# Mutations at the interface of an antibody and a Rickettsiales HIT family protein

The target is a HIT (histidine triad) family protein from Rickettsiales, and the binder is an antibody Fv.

Target sequence: MTFKLDKTLEKDSKFVMDLELSQVRLINNSDFPWVILVPRREDIIEITDLEEDDYTKLMEEIRIVAGGVQEEFTPDKLNIATLGNVVSQMHFHIIARYQNDELYPKPVWGCKFTNYGDMQMQKRIRSLKNTIATRALREDGEIATNSEK

Starting design: VH: EVQLQESGPSLVKPSQTLSLTCSVTGDSVTNMAWSWIRKFPGNKLEYMGYILHLISTRYHPSLKSRISITRDTSKNQHYLQLSSVTTEDTATYYCANVEMDYWGEGTLVTVSA VL: DIVLTQSPATLSVTPGDSVSLSCRASQSIGKKLHWYQQKSHESPRLLIKYTTISQSGIPSRFSGSGSGTDFTLSINSVETEDFGMYFCQQTNKWYPTFGGGTKLEIK

A model of the two together, with the target as the first chain:
């Protein structure tokens, strides 16, 4: 077992939390709430490289994290994608988009990065971690849409 | 470093409401999701529920009718209330974050006539 | 609900021994099984998340394995500071549940 995060992903993002299969990271661009999931498996380039159980687990984790991003940021739209043209190690992007954000309706690919301040970064990481962890405690396959009163 | 501390009465009579406070230092109560866990005599642990920093709460089904977890941002505290207690609610009560990597010291509450 | 059964209930060992603590789930929980240590008069301490992921500051002598319904916490060369209670916990299904614990004690 020797999962090693790509150095470019490590440089361009900060650790948020571990899920069962994936590591969740926050992309260092304060203009967009932007996370990635990186499956902790060796030699995975494409989704088709995953064993069936890992593929299923990855889809569940994407849904959990996407729900967390929706809850935290109330976006007008989520963009969920994987490209891998620069960094071949498999990673899924989950990005909160707003109709009035700087690039809407264009994708964020190739945008200039505005780095977080240290305090701002840590606050966002902590908030994301808590929201995603709370959702991960739910029954498998259910989306939490209500508070219990 | 985030630190948690429980406080409240150590003795509660049956049918009363158990009220506990968790004081948070080293971070804001709004920046984390908070849990309450209790440990019964005999080392049985029970996850009671959580509050997400906005308004989201979720509770153990067996406690749902009697439990309330709330927060007060001005005091940097969150609270557990458990109504209609019986001797079976005697336990050590802990507050923790939802990831359960930060725990309070625990406070023993005895329910006795 | 998901019942976790830990065995043995008590494990008496001499420092330097290597031990394995078992946790069995009443239904499959994938790898959503976590391990805690609790020493006398202390709060629980998270050791391992998701079956195998050691937490920051946890000695390398602790390791976890398993999947589905059968899980193991291994301690290679037990040290005197390791004595205490060990609990497993599942988070596959709401609400999280804990095992009944294994007491690791000096022989």
């Amino acid at each position: 077992m020797t999962f090693k995060l790509d150095k470019t992903l490590e440089k361009d993002s900060k650790f948020v939390m571990d899920l069962e299969l994936s590591q969740v990271r926050l992309i260092n661009n304060s203009d967009f709430p932007w996370v990635i999931l990186v499956p902790r498996r060796e030699d995975i380039i494409e989704i088709t490289d995953l064993e069936e159980d890992d593929y299923t687990k990855l889809m569940e984790e994407i849904r959990i994290v996407a729900g967390g991003v929706q809850e935290e940021f109330t976006p007008d739209k989520l963009n969920i994608a994987t490209l891998g043209n620069v960094v071949s190690q498999m990673h899924f992007h989950i990005i909160a988009r707003y109709q009035n954000d700087e690039l809407y309706p264009k994708p964020v690919w190739g945008c200039k990065f505005t780095n977080y301040g240290d305090m701002q970064m840590q606050k966002r990481i902590r908030s994301l971690k808590n929201t995603i962890a709370t959702r991960a405690l739910r029954e498998d396959g259910e989306i939490a849409t209500n508070s219990e009163k | 470093e985030v630190q948690l501390q429980e406080s409240g009465p150590s003795l509660v009579k049956p049918s009363q409401t158990l009220s506990l406070t968790c004081s948070v230092t080293g971070d804001s109560v709004t920046n984390m999701a908070w849990s309450w866990i209790r440990k019964f005599p005999g080392n049985k642990l029970e996850y009671m529920g959580y509050i997400l920093h906005l308004i989201s709460t979720r509770y153990h089904p067996s406690l749902k009718s009697r439990i309330s977890i709330t927060r007060d941002t001005s005091k940097n505290q969150h609270y557990l209330q458990l109504s209609s207690v019986t001797t079976e609610d005697t336990a050590t009560y802990y507050c923790a974050n939802v990831e359960m990597d930060y725990w309070g010291e625990g406070t023993l509450v005895t329910v006795s006539a | 609900d998901i019942v976790l059964t830990q065995s043995p209930a008590t494990l008496s060992v001499t420092p330097g021994d290597s031990v394995s603590l078992s946790c069995r789930a009443s239904q499959s929980i994938g790898k959503k099984l976590h391990w805690y240590q609790q020493k006398s008069h202390e709060s629980p301490r998270l050791l391992i998340k998701y079956t195998t992921i050691s937490q920051s500051g946890i000695p390398s002598r602790f390791s976890g394995s398993g999947s589905g319904t059968d899980f193991t916490l291994s301690i290679n060369s037990v040290e005197t500071e390791d004595f205490g209670m060990y609990f497993c916990q599942q988070t596959n299904k709401w609400y999280p549940t804990f095992g009944g614990g294994t007491k690791l004690e000096i022989k």

The site comprises the target's helical stretch from Lys123 to Arg138, the loop after it, and a patch spanning Asp18 to Glu20. Binder residues are labelled heavy or light and numbered sequentially along each chain, not by an antibody scheme. All structures are computed, and every effect on binding is a prediction from the modelled interface, not a measurement.

## 1. Light 92

Mutating light asparagine 92 to arginine in CDR-L3 is predicted to be damaging. The asparagine only grazes target Arg138, and the mutant cannot be placed reliably on the target. Added bulk and positive charge near that arginine may be responsible. The starting design stays.

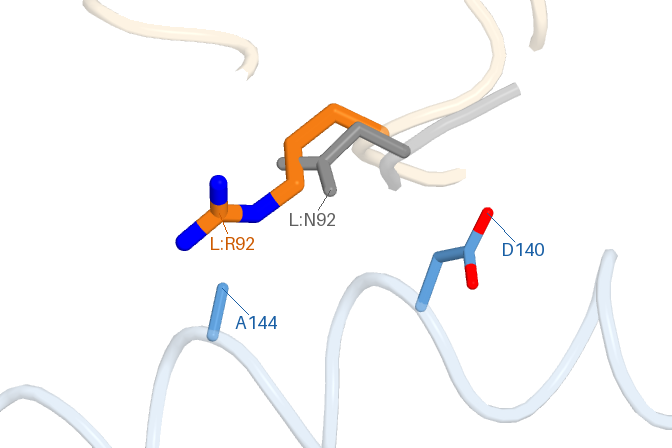
Light asparagine 92 to arginine near target Asp140 and Ala144, with the old side chain gray, the new one orange and target residues blue. Throughout, dashed lines are the polar contacts of just the one model drawn; a bond that most other predictions lack is treated as absent in the text.

## 2. Heavy 32 and light 30

Heavy methionine 32 to leucine (CDR-H1) with light glycine 30 to serine (CDR-L1) outperforms the starting design in silico. The leucine makes less contact with target Asn130 than the methionine, while the serine supplies a hydroxyl that hydrogen-bonds to target Glu20 and Lys57. The pose shifts, and light Lys32 gains a salt bridge to target Asp140. The mutations' contributions cannot be separated, and both are kept.

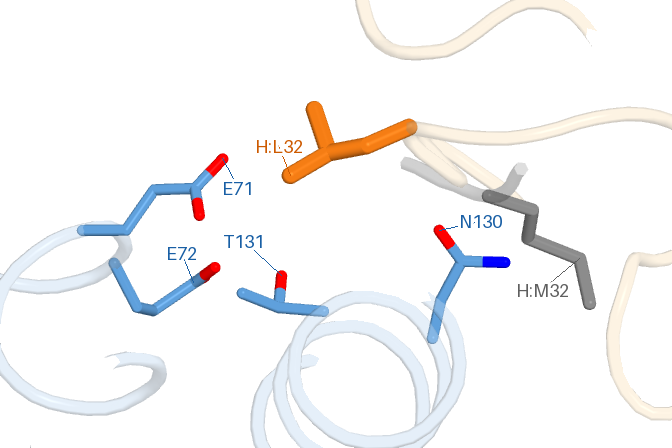
Heavy methionine 32 to leucine near target Glu71, Glu72, Asn130 and Thr131, with the old binder laid onto the new pose.

## 3. Heavy 29 and light 31

Heavy valine 29 to glutamate (CDR-H1) and light lysine 31 to threonine (CDR-L1) together are predicted to be strongly advantageous. Heavy 29 has no stable contact before or after. The threonine retains the lysine's packing and backbone hydrogen bond with target Glu20, adds another hydrogen bond to it, and removes a positive charge near target Arg41.

This plausibly helps, but the pose also moves: heavy His53 gains a hydrogen bond to target Glu72, while the Asp140 salt bridge disappears. Both mutations carry forward.

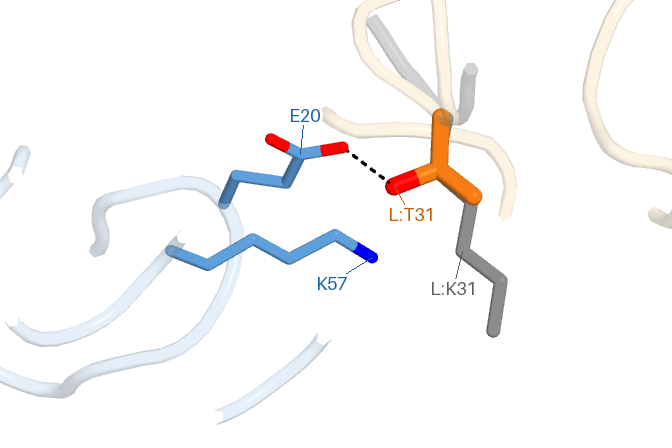
Light lysine 31 to threonine, with target Glu20 and Lys57.

## 4. Heavy 33, 99 and 101

Combining heavy alanine 33 to asparagine (CDR-H1) with heavy glutamate 99 to leucine and aspartate 101 to glutamate (CDR-H3) underperforms the best design so far in silico. The asparagine adds a hydrogen bond to target Thr134, and the longer heavy Glu101 forms a salt bridge with target Lys129. However, the leucine cannot hydrogen-bond to target Asn130 as its predecessor does, and heavy Leu32 and His53 lose their bonds to target Asn130 and Glu72, respectively. These losses may outweigh the gains, and none of the mutations is kept.

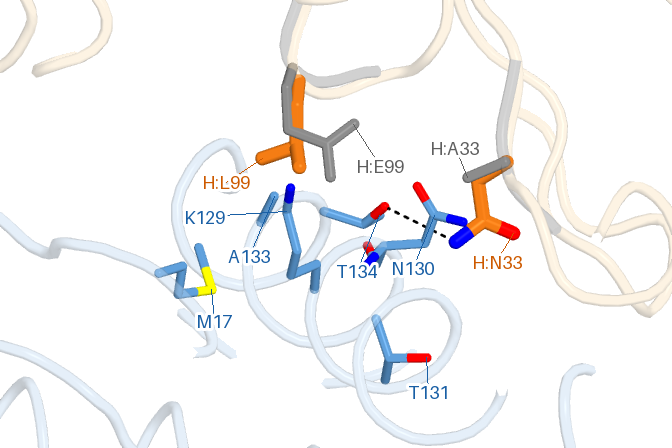
Heavy glutamate 99 to leucine and alanine 33 to asparagine, with target Lys129, Asn130, Ala133 and Thr134.

## 5. Heavy 58 and light 30

Heavy arginine 58 to valine (CDR-H2) plus light serine 30 to tyrosine is predicted to be damaging. The valine still packs against target Arg138 but trades contact with target Glu142 for Ala144. The bulky tyrosine only brushes target Glu20, forfeiting the serine's hydrogen bond, a possible cause of the decline. Both are discarded.

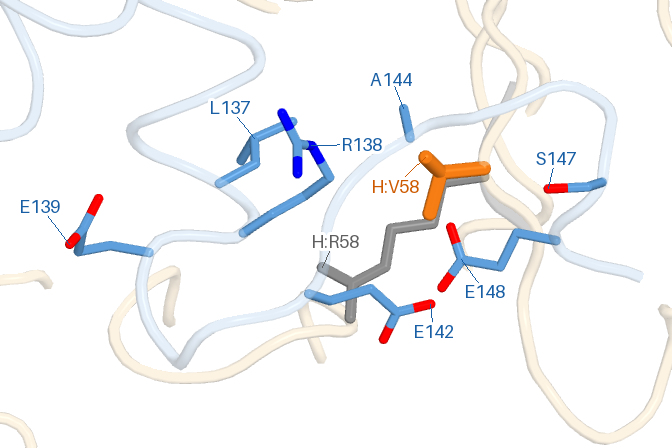
Heavy arginine 58 to valine, with target Arg138, Glu142 and Ala144.

## 6. Heavy 31, 32 and 58

Three heavy mutations, asparagine 31 to phenylalanine, leucine 32 to threonine and arginine 58 to serine, jointly outperform the best design so far in silico. In CDR-H1, the phenylalanine gives up a hydrogen bond but still packs against target Arg126, a suitable partner for an aromatic ring. The threonine hydrogen-bonds to target Asn130, replacing the leucine's packing and backbone bond.

The serine removes a positive charge beside target Arg138, against which heavy Tyr50 and light Trp94 now pack. All three are kept, with the credit undivided.

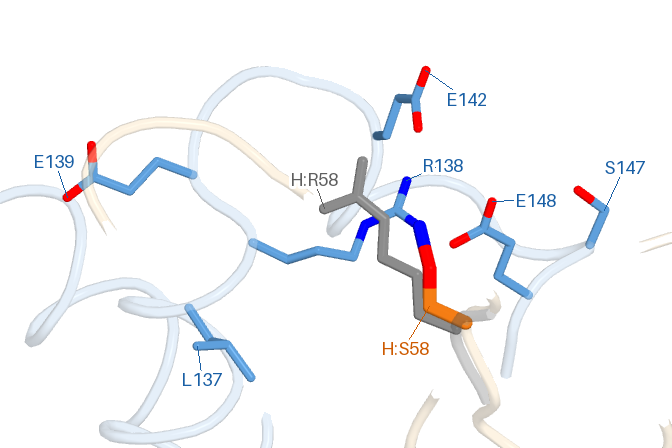
Heavy arginine 58 to serine, with target Leu137, Arg138 and Glu142.

## 7. Heavy 30

Heavy threonine 30 to serine in CDR-H1 is predicted to be advantageous and is retained. The threonine packs against target Lys123 and Arg126 and makes a backbone hydrogen bond to target Asn130, whereas the serine, one methyl smaller, only skims all three. The contacts do not explain the gain.

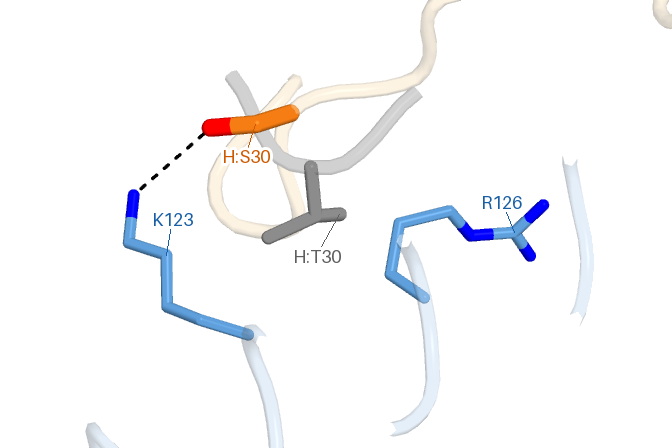
Heavy threonine 30 to serine, with target Lys123 and Arg126.

## 8. Heavy 53

With heavy histidine 53 to methionine in CDR-H2, the design underperforms in silico. Methionine cannot replace the histidine's hydrogen bond to target Glu72 and finds no stable contact. Heavy Tyr50 also loses its hydrogen bond to target Arg138. New salt bridges from heavy Asp27 and Glu99 to target Arg126 and Lys129 apparently fail to compensate, so the histidine stays.

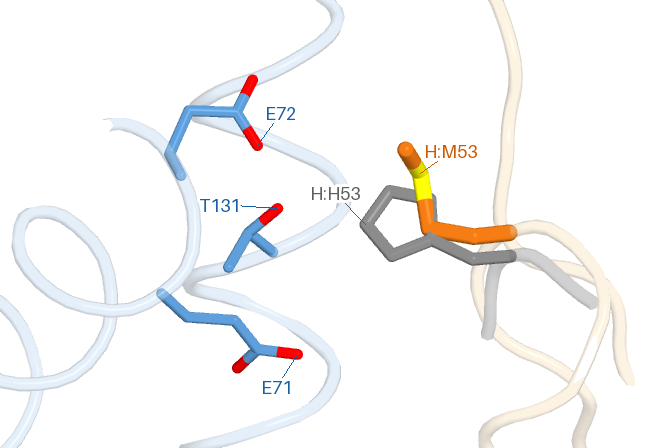
Heavy histidine 53 to methionine, with target Glu71, Glu72 and Thr131.

## 9. Heavy 32 and 53

Pairing heavy threonine 32 to leucine with heavy histidine 53 to methionine is predicted to be severely damaging. The bonds to target Glu72 and Arg138 made by heavy His53 and Tyr50 are again lost, and the leucine packs against target Ser127 and Asn130 without the threonine's hydrogen bond. The steeper decline than in step 8 suggests that a small polar residue suits heavy 32. Neither mutation is adopted.

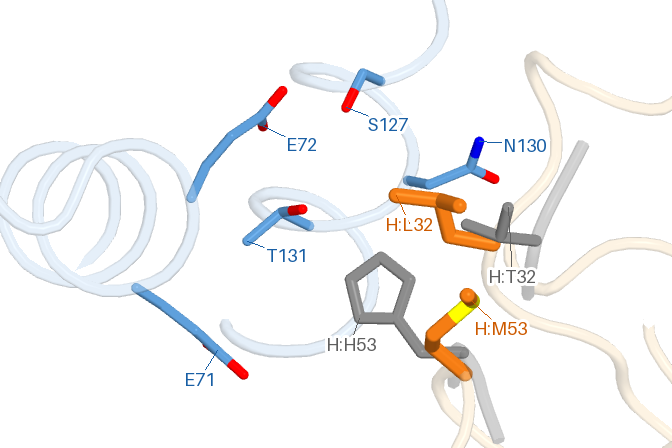
Heavy threonine 32 to leucine and histidine 53 to methionine, with target Glu72, Ser127 and Asn130.

## 10. Heavy 31

Heavy phenylalanine 31 to valine underperforms the best design so far in silico. The ring's packing against target Arg126 gives way to marginal contact with target Asn130, probably because valine lacks the reach and flat surface. The phenylalanine remains.

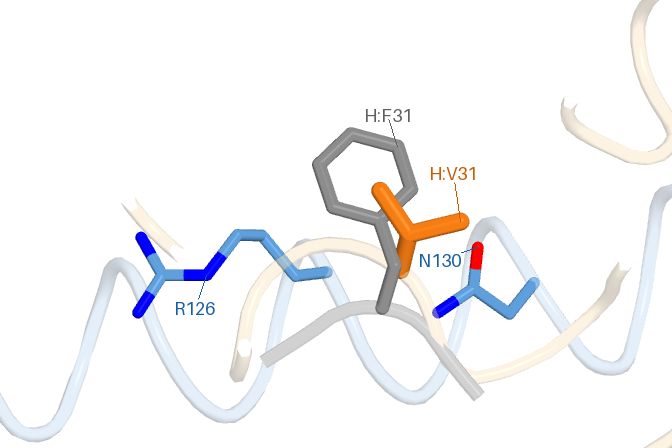
Heavy phenylalanine 31 to valine, with target Arg126 and Asn130.

## 11. Heavy 53 and light 51

Heavy histidine 53 to methionine with light threonine 51 to alanine (CDR-L2) underperforms by a wide margin in silico, and both are dropped. The bond to target Glu72 disappears again. Light 51 has no stable target contact in either form, so the contacts leave the extra decline relative to step 8 unexplained.

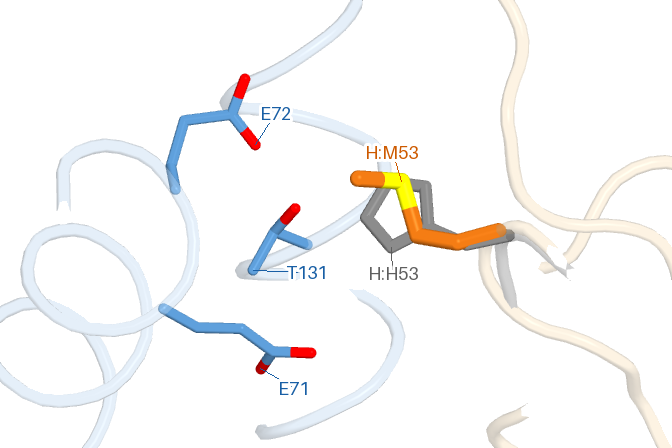
Heavy histidine 53 to methionine beside target Glu71, Glu72 and Thr131.

## 12. Heavy 33

On its own, heavy alanine 33 to asparagine is predicted to be damaging. It preserves packing against target Asn130 and adds a hydrogen bond to target Thr134, but heavy His53 loses target Glu72, as in step 4. The larger side chain may disturb the neighboring loop's fit. Alanine is retained.

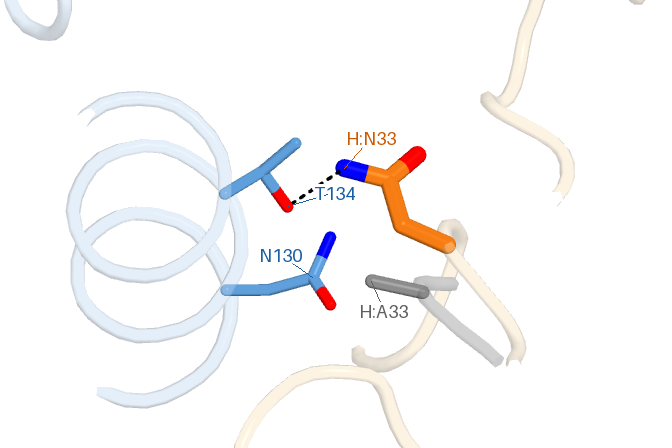
Heavy alanine 33 to asparagine, with target Asn130 and Thr134.

## 13. Heavy 33, heavy 101 and light 32

Heavy alanine 33 to asparagine, heavy aspartate 101 to glutamate and light lysine 32 to arginine (CDR-L1) together underperform markedly in silico. The asparagine hydrogen-bonds to target Asn130 and Thr134, and the glutamate pairs with target Lys129. The arginine exchanges the lysine's salt bridge to target Glu139 for bridges to target Glu20 and Glu60.

Meanwhile, heavy Phe31 loses target Arg126 and heavy His53 loses target Glu72, which may matter more than the added polar contacts. All three mutations are discarded.

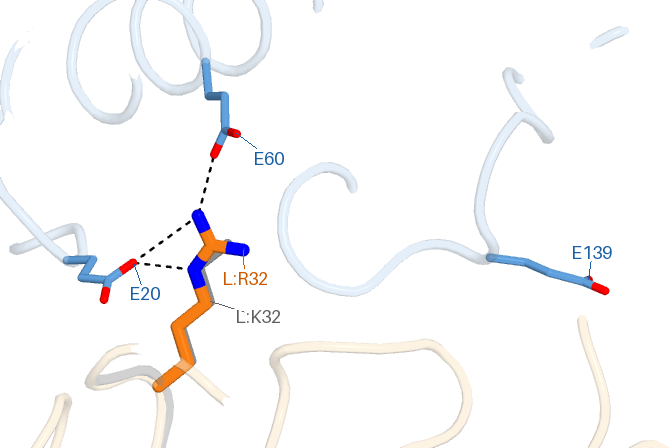
Light lysine 32 to arginine, with target Glu20, Glu60 and Glu139.

## 14. Heavy 53 and light 94

For heavy histidine 53 to methionine with light tryptophan 94 to lysine (CDR-L3), the predicted damage is large. The bond to target Glu72 is lost, and the tryptophan's packing against target Leu137 and Arg138 gives way to glancing contact with target Asp140 to Glu142. The pose shifts, and light Thr91 also leaves target Leu137. Losing this hydrophobic contact probably compounds the cost seen in step 8. Neither mutation is kept.

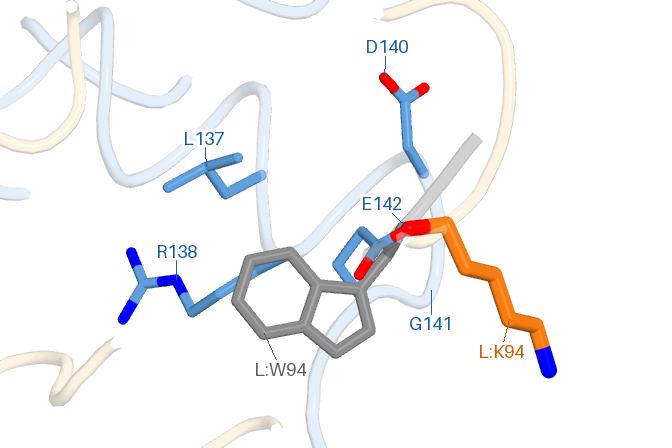
Light tryptophan 94 to lysine, with target Leu137, Arg138, Asp140, Gly141 and Glu142.

## Final design and preferences of the site

The best design overall comes from step 7. It far outperforms the start in silico, and its interface is predicted with confidence.

Final design: VH: EVQLQESGPSLVKPSQTLSLTCSVTGDSESFTAWSWIRKFPGNKLEYMGYILHLISTSYHPSLKSRISITRDTSKNQHYLQLSSVTTEDTATYYCANVEMDYWGEGTLVTVSA VL: DIVLTQSPATLSVTPGDSVSLSCRASQSISTKLHWYQQKSHESPRLLIKYTTISQSGIPSRFSGSGSGTDFTLSINSVETEDFGMYFCQQTNKWYPTFGGGTKLEIK

It carries heavy Glu29, Ser30, Phe31, Thr32 and Ser58, and light Ser30 and Thr31. In this model, heavy Glu29 and Glu99 both form salt bridges with target Arg126.

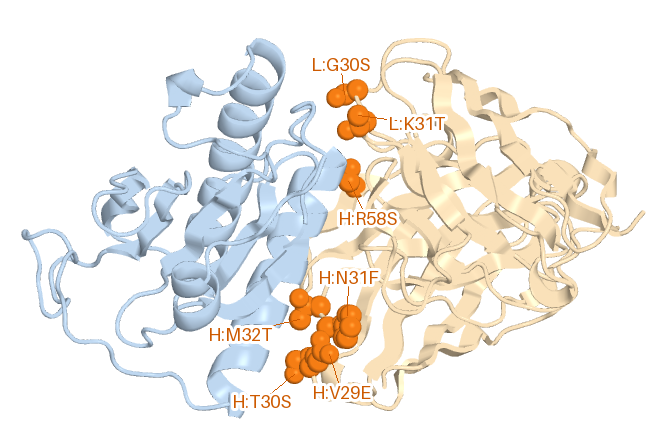
The final complex, with the target pale blue, the binder pale orange and side chains that differ from the start as orange spheres.

Along the target helix, the predictions favor an aromatic ring at heavy 31 against Arg126, a small hydroxyl residue at heavy 32 for Asn130, and compact residues at heavy 30 and 33. They also favor a hydrogen-bond donor at heavy 53, here histidine, for target Glu72. Light Trp94, Thr91 and Pro96 supply packing around target Leu137, while heavy Tyr50 engages target Arg138. At target Glu20, serine and threonine at light 30 and 31 appear suitable, although neither is tested alone.

The predictions argue against arginine at light 92, valine at heavy 31, asparagine at heavy 33 and methionine at heavy 53, and probably against lysine at light 94. They do not favor trading established packing or the bond to target Glu72 for extra salt bridges.